# Tuning an antibody against an anti-sigma factor antagonist

The target is an anti-sigma factor antagonist from Acanthopleuribacteraceae, possibly one domain of it, and the binder is an antibody Fv.

Target sequence: MTVKCDTLDNLTVIRVAGRLDSVTCSELEDKTLRTIGAGQHNLILDLSEVPFISSAGLRVILIATKKVHGQGKLVLCGLKAQVREIIEMAGFHNIIKVYDDLEGAKAVFG

Starting design: VH: EVQLLESGGDLIQPGGSLRLSCAASGVFDDDYGMSWVRQAPGKGLEWVSIIWDEEIILYADSVKGRFTISRDNSKNTLYLQMHSLRAEDTAVYYCAREDPKGAFDVWGKGTTVTVSS VL: DIVMTQSPSFLSASVGDRVTITCRASQGIGRELAWYQQKPGKAPKLLIQAASSLESGVPSRFSGSGSGTEFTLTISSLQPEDFATYYCQQDFNLKRTFGQGTKVEIK

Modelled complex:
């Protein structure tokens, strides 16, 4: 799994590639917490190269979403079918906005 | 250092209703998923439900539509509201906390529900 | 639902024996598997998560391995306190399911 961050102004795009599961989720957790701790509260998680997510991965996303609440927001984009199904099954899309692609997600901050 | 304690188990007739409670002895962090897991006499473990947030909830198919999970963070309490109880709902009901990797690392001692005429 | 099948259902062993318990999933679950120990009248205790990660305080004689559809819990040298029922549990699609359990009894 790889995690890449690009910050422009007050928006940070975090691109994830590979599985987000109980074995790999700590890298994303560290990156999101450091980004928020550095004062970045507007986040896009680009999951377009993520083929699978477990409850461990969802927890990382949920924690980051709660930490930016009131100061900014976290959104998701590019969900593959299996990942979208998992997120929707549990109802995560009710509190985290999901966009089809990165351009749609960026427009929300613009 | 979180300890969980279930209560509300009772003997009840089929079709009845019952509310179980699970009190946490530490801060009830809403970042953790909280779950109910049951065990019928002499049987294995069966997951019942989990809540991460008021809008992020899952149920086992066997209880969906009959049971409602909820939590009150101001009281550090998890609830299971059970309706339309059946004999097959007879079990010890455990409250359990999800850890960061998705396993259940903290368990209560259980409360016994018996559904019998 | 993902069906978890444990083998064997019962195991008779002596102190000092090497014990192996197998858990099979009805579909691939990656490494999203936990093992629990339960003694009579007690709540389950988490031993291993993520297929092979040993929980703090769990003796090193316990180990887990596997991925995909087949997983193993091994006790390298059985101790008196290890006579219990063991359960595997998956969290692949958030709807947890447990294996039926393996009771380890004294020979």
């Amino acid at each position: 799994m790889t995690v890449k961050c690009d910050t422009l102004d007050n928006l940070t795009v975090i691109r994830v590639a590979g599985r987000l599961d109980s074995v790999t989720c700590s890298e994303l957790e560290d990156k999101t917490l450091r980004t928020i701790g550095a004062g970045q509260h507007n986040l896009i998680l680009d999951l377009s190269e993520v083929p699978f997510i477990s409850s461990a991965g969802l927890r990382v996303i949920l924690i980051a979403t709660k930490k930016v609440h009131g100061q900014g927001k976290l959104v998701l984009c590019g969900l593959k079918a299996q990942v979208r199904e998992i997120i929707e099954m549990a109802g995560f899309h009710n509190i985290i906005k999901v966009y089809d692609d990165l351009e749609g997600a960026k427009a929300v901050f613009g | 250092e979180v300890q969980l304690l279930e209560s509300g188990g009772d003997l009840i007739q089929p079709g009845g209703s019952l509310r179980l409670s699970c009190a946490a002895s530490g801060v009830f962090d809403d970042d953790y998923g909280m779950s109910w897991v049951r065990q019928a006499p002499g049987k294995g473990l069966e997951w019942v439900s989990i809540i991460w947030d008021e809008e992020i909830i899952l149920y086992a198919d066997s209880v969906k539509g009959r049971f409602t999970i909820s939590r009150d963070n101001s009281k550090n309490t998890l609830y299971l509201q059970m309706h339309s109880l059946r004999a097959e709902d007879t079990a010890v009901y455990y409250c359990a906390r999800e850890d960061p990797k998705g396993a259940f690392d903290v368990w209560g001692k259980g409360t016994t529900v018996t559904v019998s005429s | 639902d993902i069906v978890m099948t444990q083998s064997p259902s019962f195991l008779s062993a002596s102190v000092g024996d090497r014990v192996t318990i197998t858990c099979r999933a009805s579909q691939g679950i990656g490494r999203e598997l936990a093992w629990y120990q339960q003694k009579p009248g007690k709540a389950p205790k988490l031993l291993i998560q993520a297929a092979s990660s040993l929980e703090s305080g769990v003796p090193s004689r316990f180990s887990g391995s596997g991925s995909g559809t087949e997983f193993t819990l091994t006790i390298s040298s059985l101790q008196p306190e290890d006579f219990a029922t063991y359960y595997c549990q998956q969290d692949f699609n958030l709807k947890r399911t447990f294996g039926q359990g393996t009771k380890v009894e004294i020979k």

The site combines target helices, carrying S55, R59, L62, K66, I86, M89 and F92, with loops carrying D21, S22, V23 and F52. At the start, the heavy chain lay mainly against the helices, while the light chain spanned loops and helices. Residues are numbered sequentially along each chain.

All structures and binding changes here are computational predictions, not observations. Each trial was compared with the baseline, the best design up to that point.

## Trial 1

Heavy-chain W52H + light-chain A50Y gave a large predicted loss. The tryptophan in CDR-H2 had rested against target F92, and the alanine in CDR-L2 had grazed target S22 and V23. The variant could not be docked reliably, so contacts cannot explain the result.

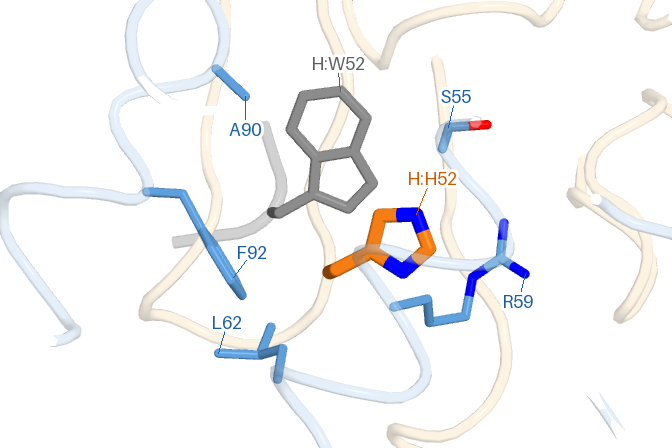
Heavy-chain W52H near target S55, R59, L62 and F92, with the old side chain gray, the new one orange and target residues blue. In every panel, a dashed line is a polar contact in that particular model; a bond that most other predictions lack is treated as absent in the text.

## Trial 2

Heavy-chain W52Q + K101R with light-chain R31I was strongly disfavored by the calculation. The glutamine lost tryptophan's contact with target F92 and only brushed R59 and L62. The other two positions kept their packing on target S22 and V23, respectively, making the missing aromatic ring the likeliest cause.

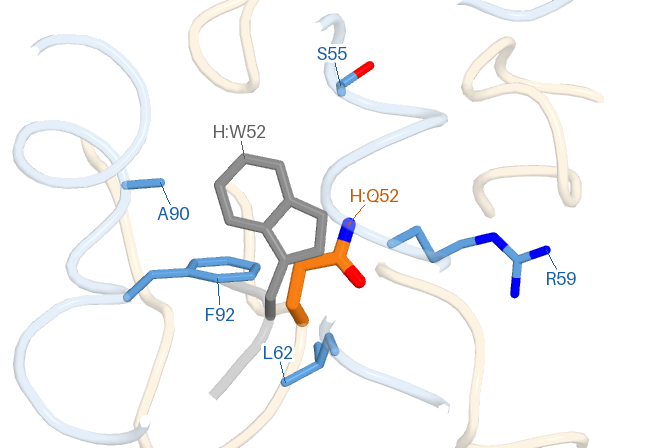
Heavy-chain W52Q beside target R59, L62 and F92.

## Trial 3

Heavy-chain L58Q + K101R with light-chain N93L brought a large predicted gain and became the baseline. Heavy-chain Q58 traded packing on target M89 and A90 for a hydrogen bond to the M89 backbone. In CDR-L3, the new leucine packed against M89, which asparagine had hardly reached.

Heavy-chain R101 stayed against target S22, and heavy-chain W52 added contacts with target S55, L58 and R59. Giving the methionine both a backbone partner and a hydrophobic neighbor plausibly helped, though no mutation was isolated.

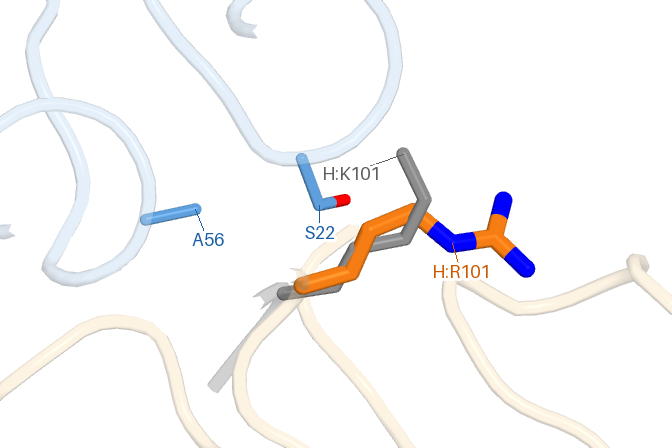
Heavy-chain K101R near target S22 and A56.

## Trial 4

The modelled interface deteriorated sharply with heavy-chain D30P + G33R and light-chain L93W. Proline removed a CDR-H1 salt bridge to target K66, while tryptophan kept the packing on target M89. The arginine reached the backbone of target S55, which glycine had not, but its bulk may have been hard to accommodate.

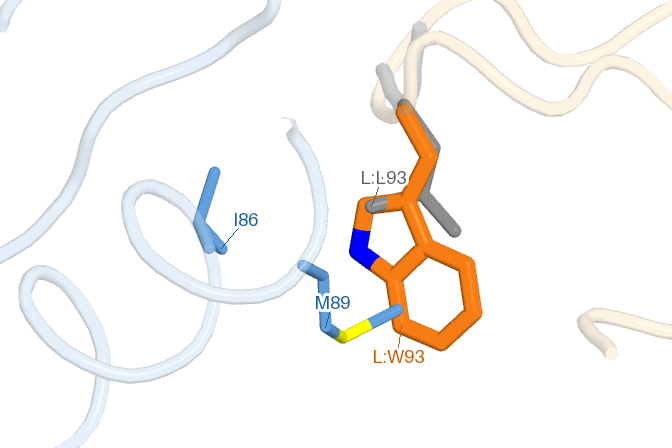
Light-chain L93W beside target I86 and M89.

## Trial 5

Heavy-chain D30G with light-chain D91S + L93S scored below the baseline. Glycine gave up the salt bridge to target K66, and light-chain S91 preserved a backbone hydrogen bond to target S55. Light-chain S93 no longer packed on target M89, suggesting that a small polar group covers methionine poorly.

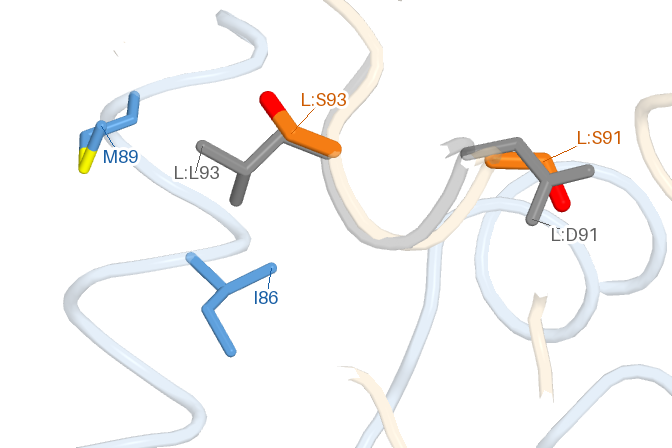
Light-chain L93S and D91S with target I86 and M89.

## Trial 6

Heavy-chain Y32K + D53T + I56V was predicted to be very harmful. Position 32 stayed at the fringe of target R59. In CDR-H2, threonine exchanged aspartate's salt bridge to target K66 for packing on L62, and the shorter valine kept target F92 but lost I95. Both charge pairing and hydrophobic reach may have mattered.

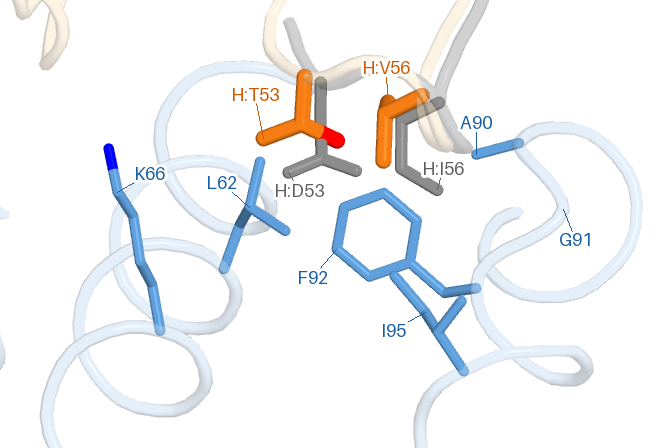
Heavy-chain I56V and D53T facing target L62, K66, F92 and I95.

## Trial 7

The calculation disfavored heavy-chain W52E + light-chain R31I. Tryptophan had by now been lying across target S55, L58, R59, L62 and F92, whereas glutamate offered only a salt bridge to R59, apparently a poor exchange. In CDR-L1, isoleucine kept target V23 but lost arginine's salt bridge to D21, along with its like-charge approach to R19.

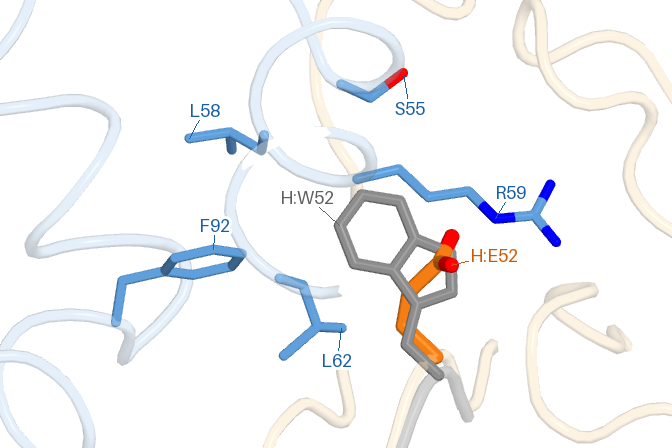
Heavy-chain W52E among target S55, L58, R59, L62 and F92.

## Trial 8

With heavy-chain P100K + light-chain D91T, the modelled interface improved, and both mutations were carried forward. The CDR-H3 proline had only skimmed target A56 and R59, but the long, positive lysine formed a salt bridge with target E29. Threonine retained the backbone hydrogen bond to target S55. The new charge pair is a plausible explanation, although the threonine may also have contributed.

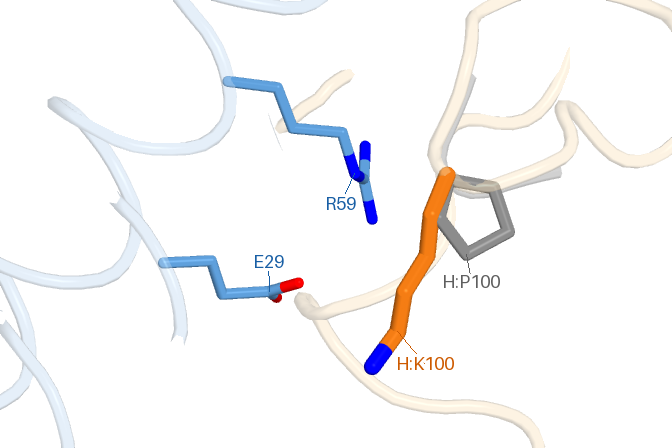
Heavy-chain P100K with target E29 and R59.

## Trial 9

Light-chain T91I + L93V + L94G scored far below the baseline. Isoleucine kept the backbone bond to target S55, and valine touched target I86 and A90 as well as M89. Glycine lost only glancing contacts with target S55 and A90. These contacts do not explain the drop, though glycine might have loosened CDR-L3.

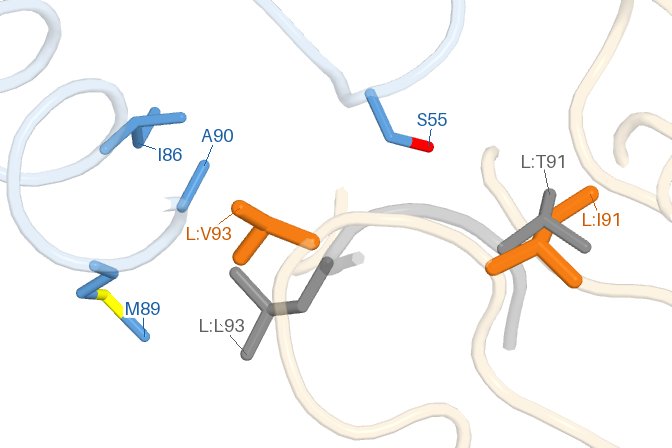
Light-chain L93V and T91I near target S55, I86, M89 and A90.

## Trial 10

A large predicted loss followed light-chain E32L + F92Y + L94F. No dependable binding geometry emerged. In the baseline, the CDR-L1 glutamate hydrogen-bonded to target S22 and S54, which a leucine side chain cannot do. The original phenylalanine at 92 packed on target F52, S54 and I86, while the leucine at 94 was peripheral. Losing the serine bonds is one possible cause.

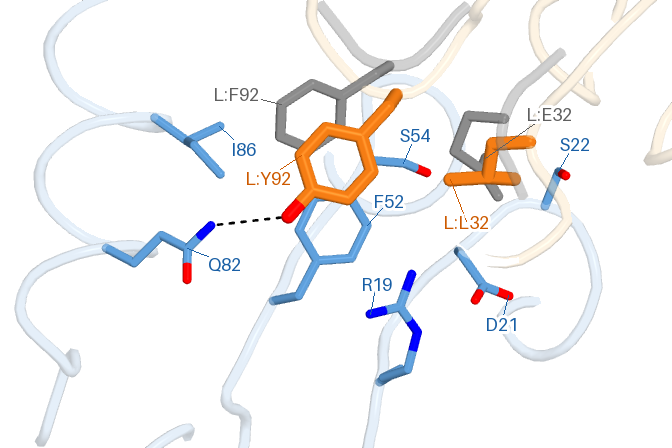
Light-chain E32L and F92Y by target S22, F52, S54 and I86.

## Trial 11

Heavy-chain D53N with light-chain L93I + L94G was heavily disfavored by the calculation. Asparagine resembles aspartate in shape but lacks its charge, and the salt bridge to target K66 disappeared. Isoleucine packed on target I86 instead of M89, and glycine again made no lasting contact. Any of these could have contributed.

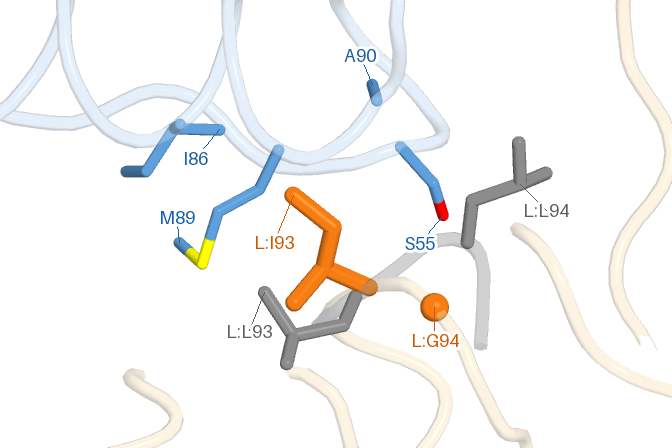
Light-chain L93I and L94G near target S55, I86, M89 and A90.

## Trial 12

Heavy-chain D30E + Y32L was predicted to be harmless, scoring about level with the baseline, which was retained. Glutamate lost aspartate's salt bridge to target K66 and its backbone bond to R59. Leucine, like tyrosine, merely grazed R59, while heavy-chain D31 gained packing on target I63. The contacts of heavy-chain D30 therefore look dispensable, so their loss may explain little of trials 4 and 5.

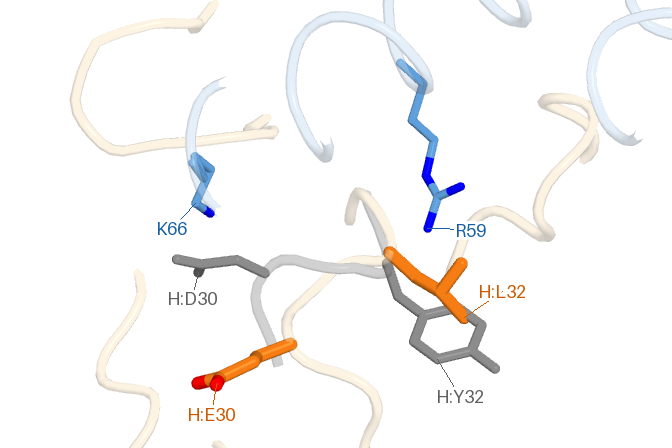
Heavy-chain D30E and Y32L with target R59 and K66.

## Trial 13

Heavy-chain E54L with light-chain G30E + E32K produced a steep predicted loss. The variant's placement was too uncertain to assign contacts. The first two positions had been marginal, near target K66 and near target R19 and F52, respectively. Suspicion again falls on replacing light-chain E32: lysine might suit nearby target D21, but it cannot accept hydrogen bonds from serines as glutamate can.

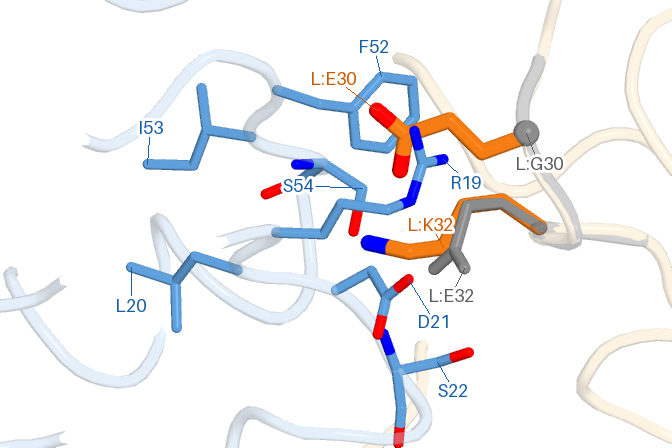
Light-chain E32K and G30E, laid onto the earlier design's pose, near target R19, D21, S22, F52 and S54.

## Trial 14

The modelled interface deteriorated greatly with heavy-chain I56T + light-chain R96T. Isoleucine had packed against target L62, F92 and I95, a hydrophobic patch that the smaller, polar threonine scarcely reached. In CDR-L3, arginine's hydrogen bond to target S55 also vanished. Both substitutions probably left side chains too short for their partners.

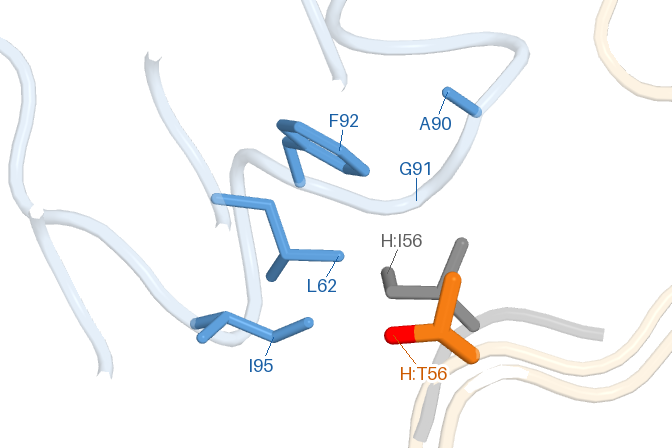
Heavy-chain I56T facing target L62, F92 and I95.

## Trial 15

Heavy-chain K100D with light-chain R31I + F92L was predicted to be harmful. Aspartate could not pair with the equally negative target E29, and isoleucine lost the salt bridge to target D21. Leucine kept target F52, S54 and the backbone bond to S55, but not I86. Heavy-chain D53 also parted from target K66, so weaker charge pairing is a reasonable inference.

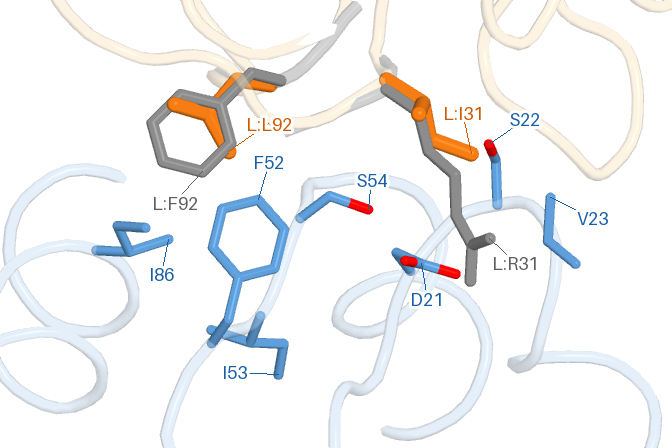
Light-chain F92L and R31I with target D21, V23, F52, S54 and I86.

## Trial 16

Heavy-chain W52E + K100D scored below the baseline. This time glutamate only brushed target L62, replacing tryptophan's broad packing without even the salt bridge seen in trial 7. Aspartate made a backbone hydrogen bond to target R59, which apparently did not make up for the lost packing and the lost pairing with target E29.

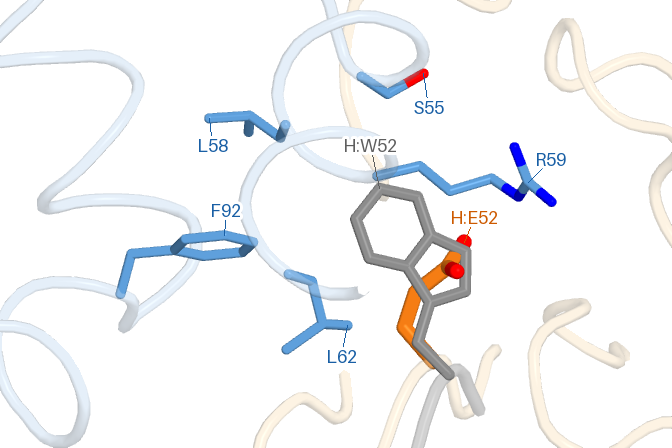
Heavy-chain W52E beside target S55, L58, R59, L62 and F92.

## Trial 17

Light-chain R31N + F92L + L93N gave a predicted loss. Leucine at 92 preserved phenylalanine's contacts, here including target I86. Asparagine at 31 gave up the salt bridge to target D21 and packing on V23, while asparagine at 93 drew back from target M89. The two short polar residues are thus the likelier causes.

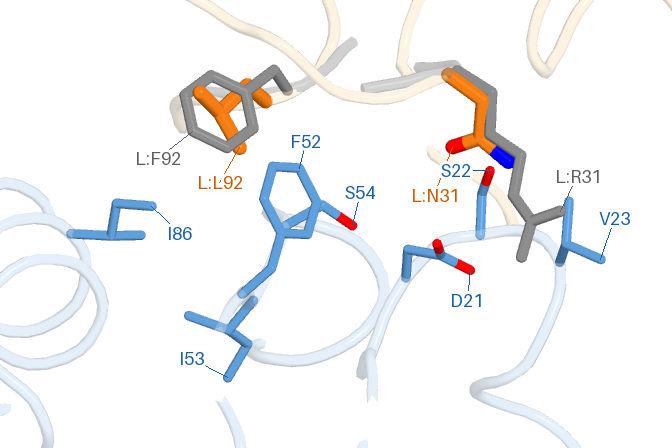
Light-chain F92L and R31N near target D21, V23, F52 and I86.

## Trial 18

Heavy-chain G33D + light-chain A50N scored far below the baseline. Both small residues had barely met the target. Aspartate now formed a salt bridge with target R59, and asparagine hydrogen-bonded to target S22 and packed on V23. Elsewhere, heavy-chain I56 lost target L62 and heavy-chain D30 lost target K66. The added bulk may have shifted the fit, or the polar groups may have been costly to bury.

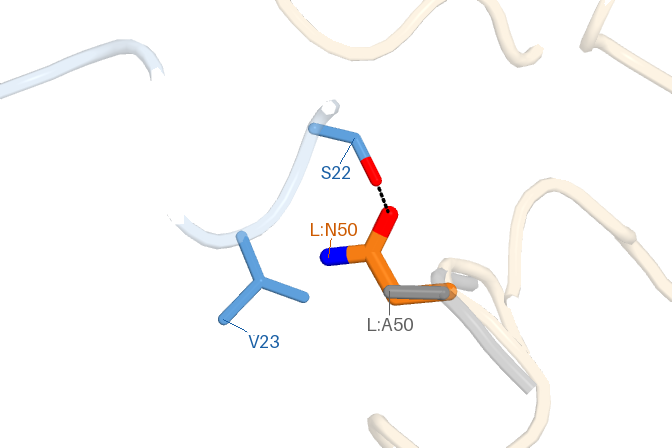
Light-chain A50N beside target S22 and V23.

## The resulting design

The best design was the one from trial 8, carrying heavy-chain L58Q + P100K + K101R and light-chain D91T + N93L. It scored far above the start, with a confidently modelled interface.

Final design: VH: EVQLLESGGDLIQPGGSLRLSCAASGVFDDDYGMSWVRQAPGKGLEWVSIIWDEEIIQYADSVKGRFTISRDNSKNTLYLQMHSLRAEDTAVYYCAREDKRGAFDVWGKGTTVTVSS VL: DIVMTQSPSFLSASVGDRVTITCRASQGIGRELAWYQQKPGKAPKLLIQAASSLESGVPSRFSGSGSGTEFTLTISSLQPEDFATYYCQQTFLLKRTFGQGTKVEIK

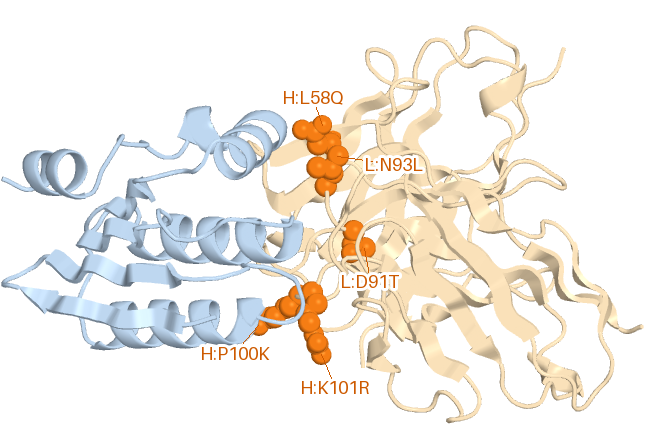
The whole final complex, with the target pale blue, the binder pale orange and side chains that differ from the start as orange spheres.

## What this target wants

Because mutations came in groups, these preferences are inferences. On the helices, the predictions favor substantial hydrophobic side chains: heavy-chain W52 across target L58, R59, L62 and F92, heavy-chain I56 against target L62, F92 and I95, and light-chain L93 against target M89. Heavy-chain Q58 complements them by bonding to the target M89 backbone.

Around that core, they favor matched charges: heavy-chain D53 with target K66, heavy-chain K100 with target E29, and light-chain R31 with target D21. The target's serines appear to suit light-chain E32, at S22 and S54, and light-chain R96, at S55. Light-chain F92 adds hydrophobic cover for target F52 and I86.

The predictions argue against shrinking the hydrophobic residues or making them polar, removing those charges, or placing glycine at light-chain 94. Variants that enlarged heavy-chain G33 or light-chain A50 also fared badly, even when they made new hydrogen bonds or salt bridges.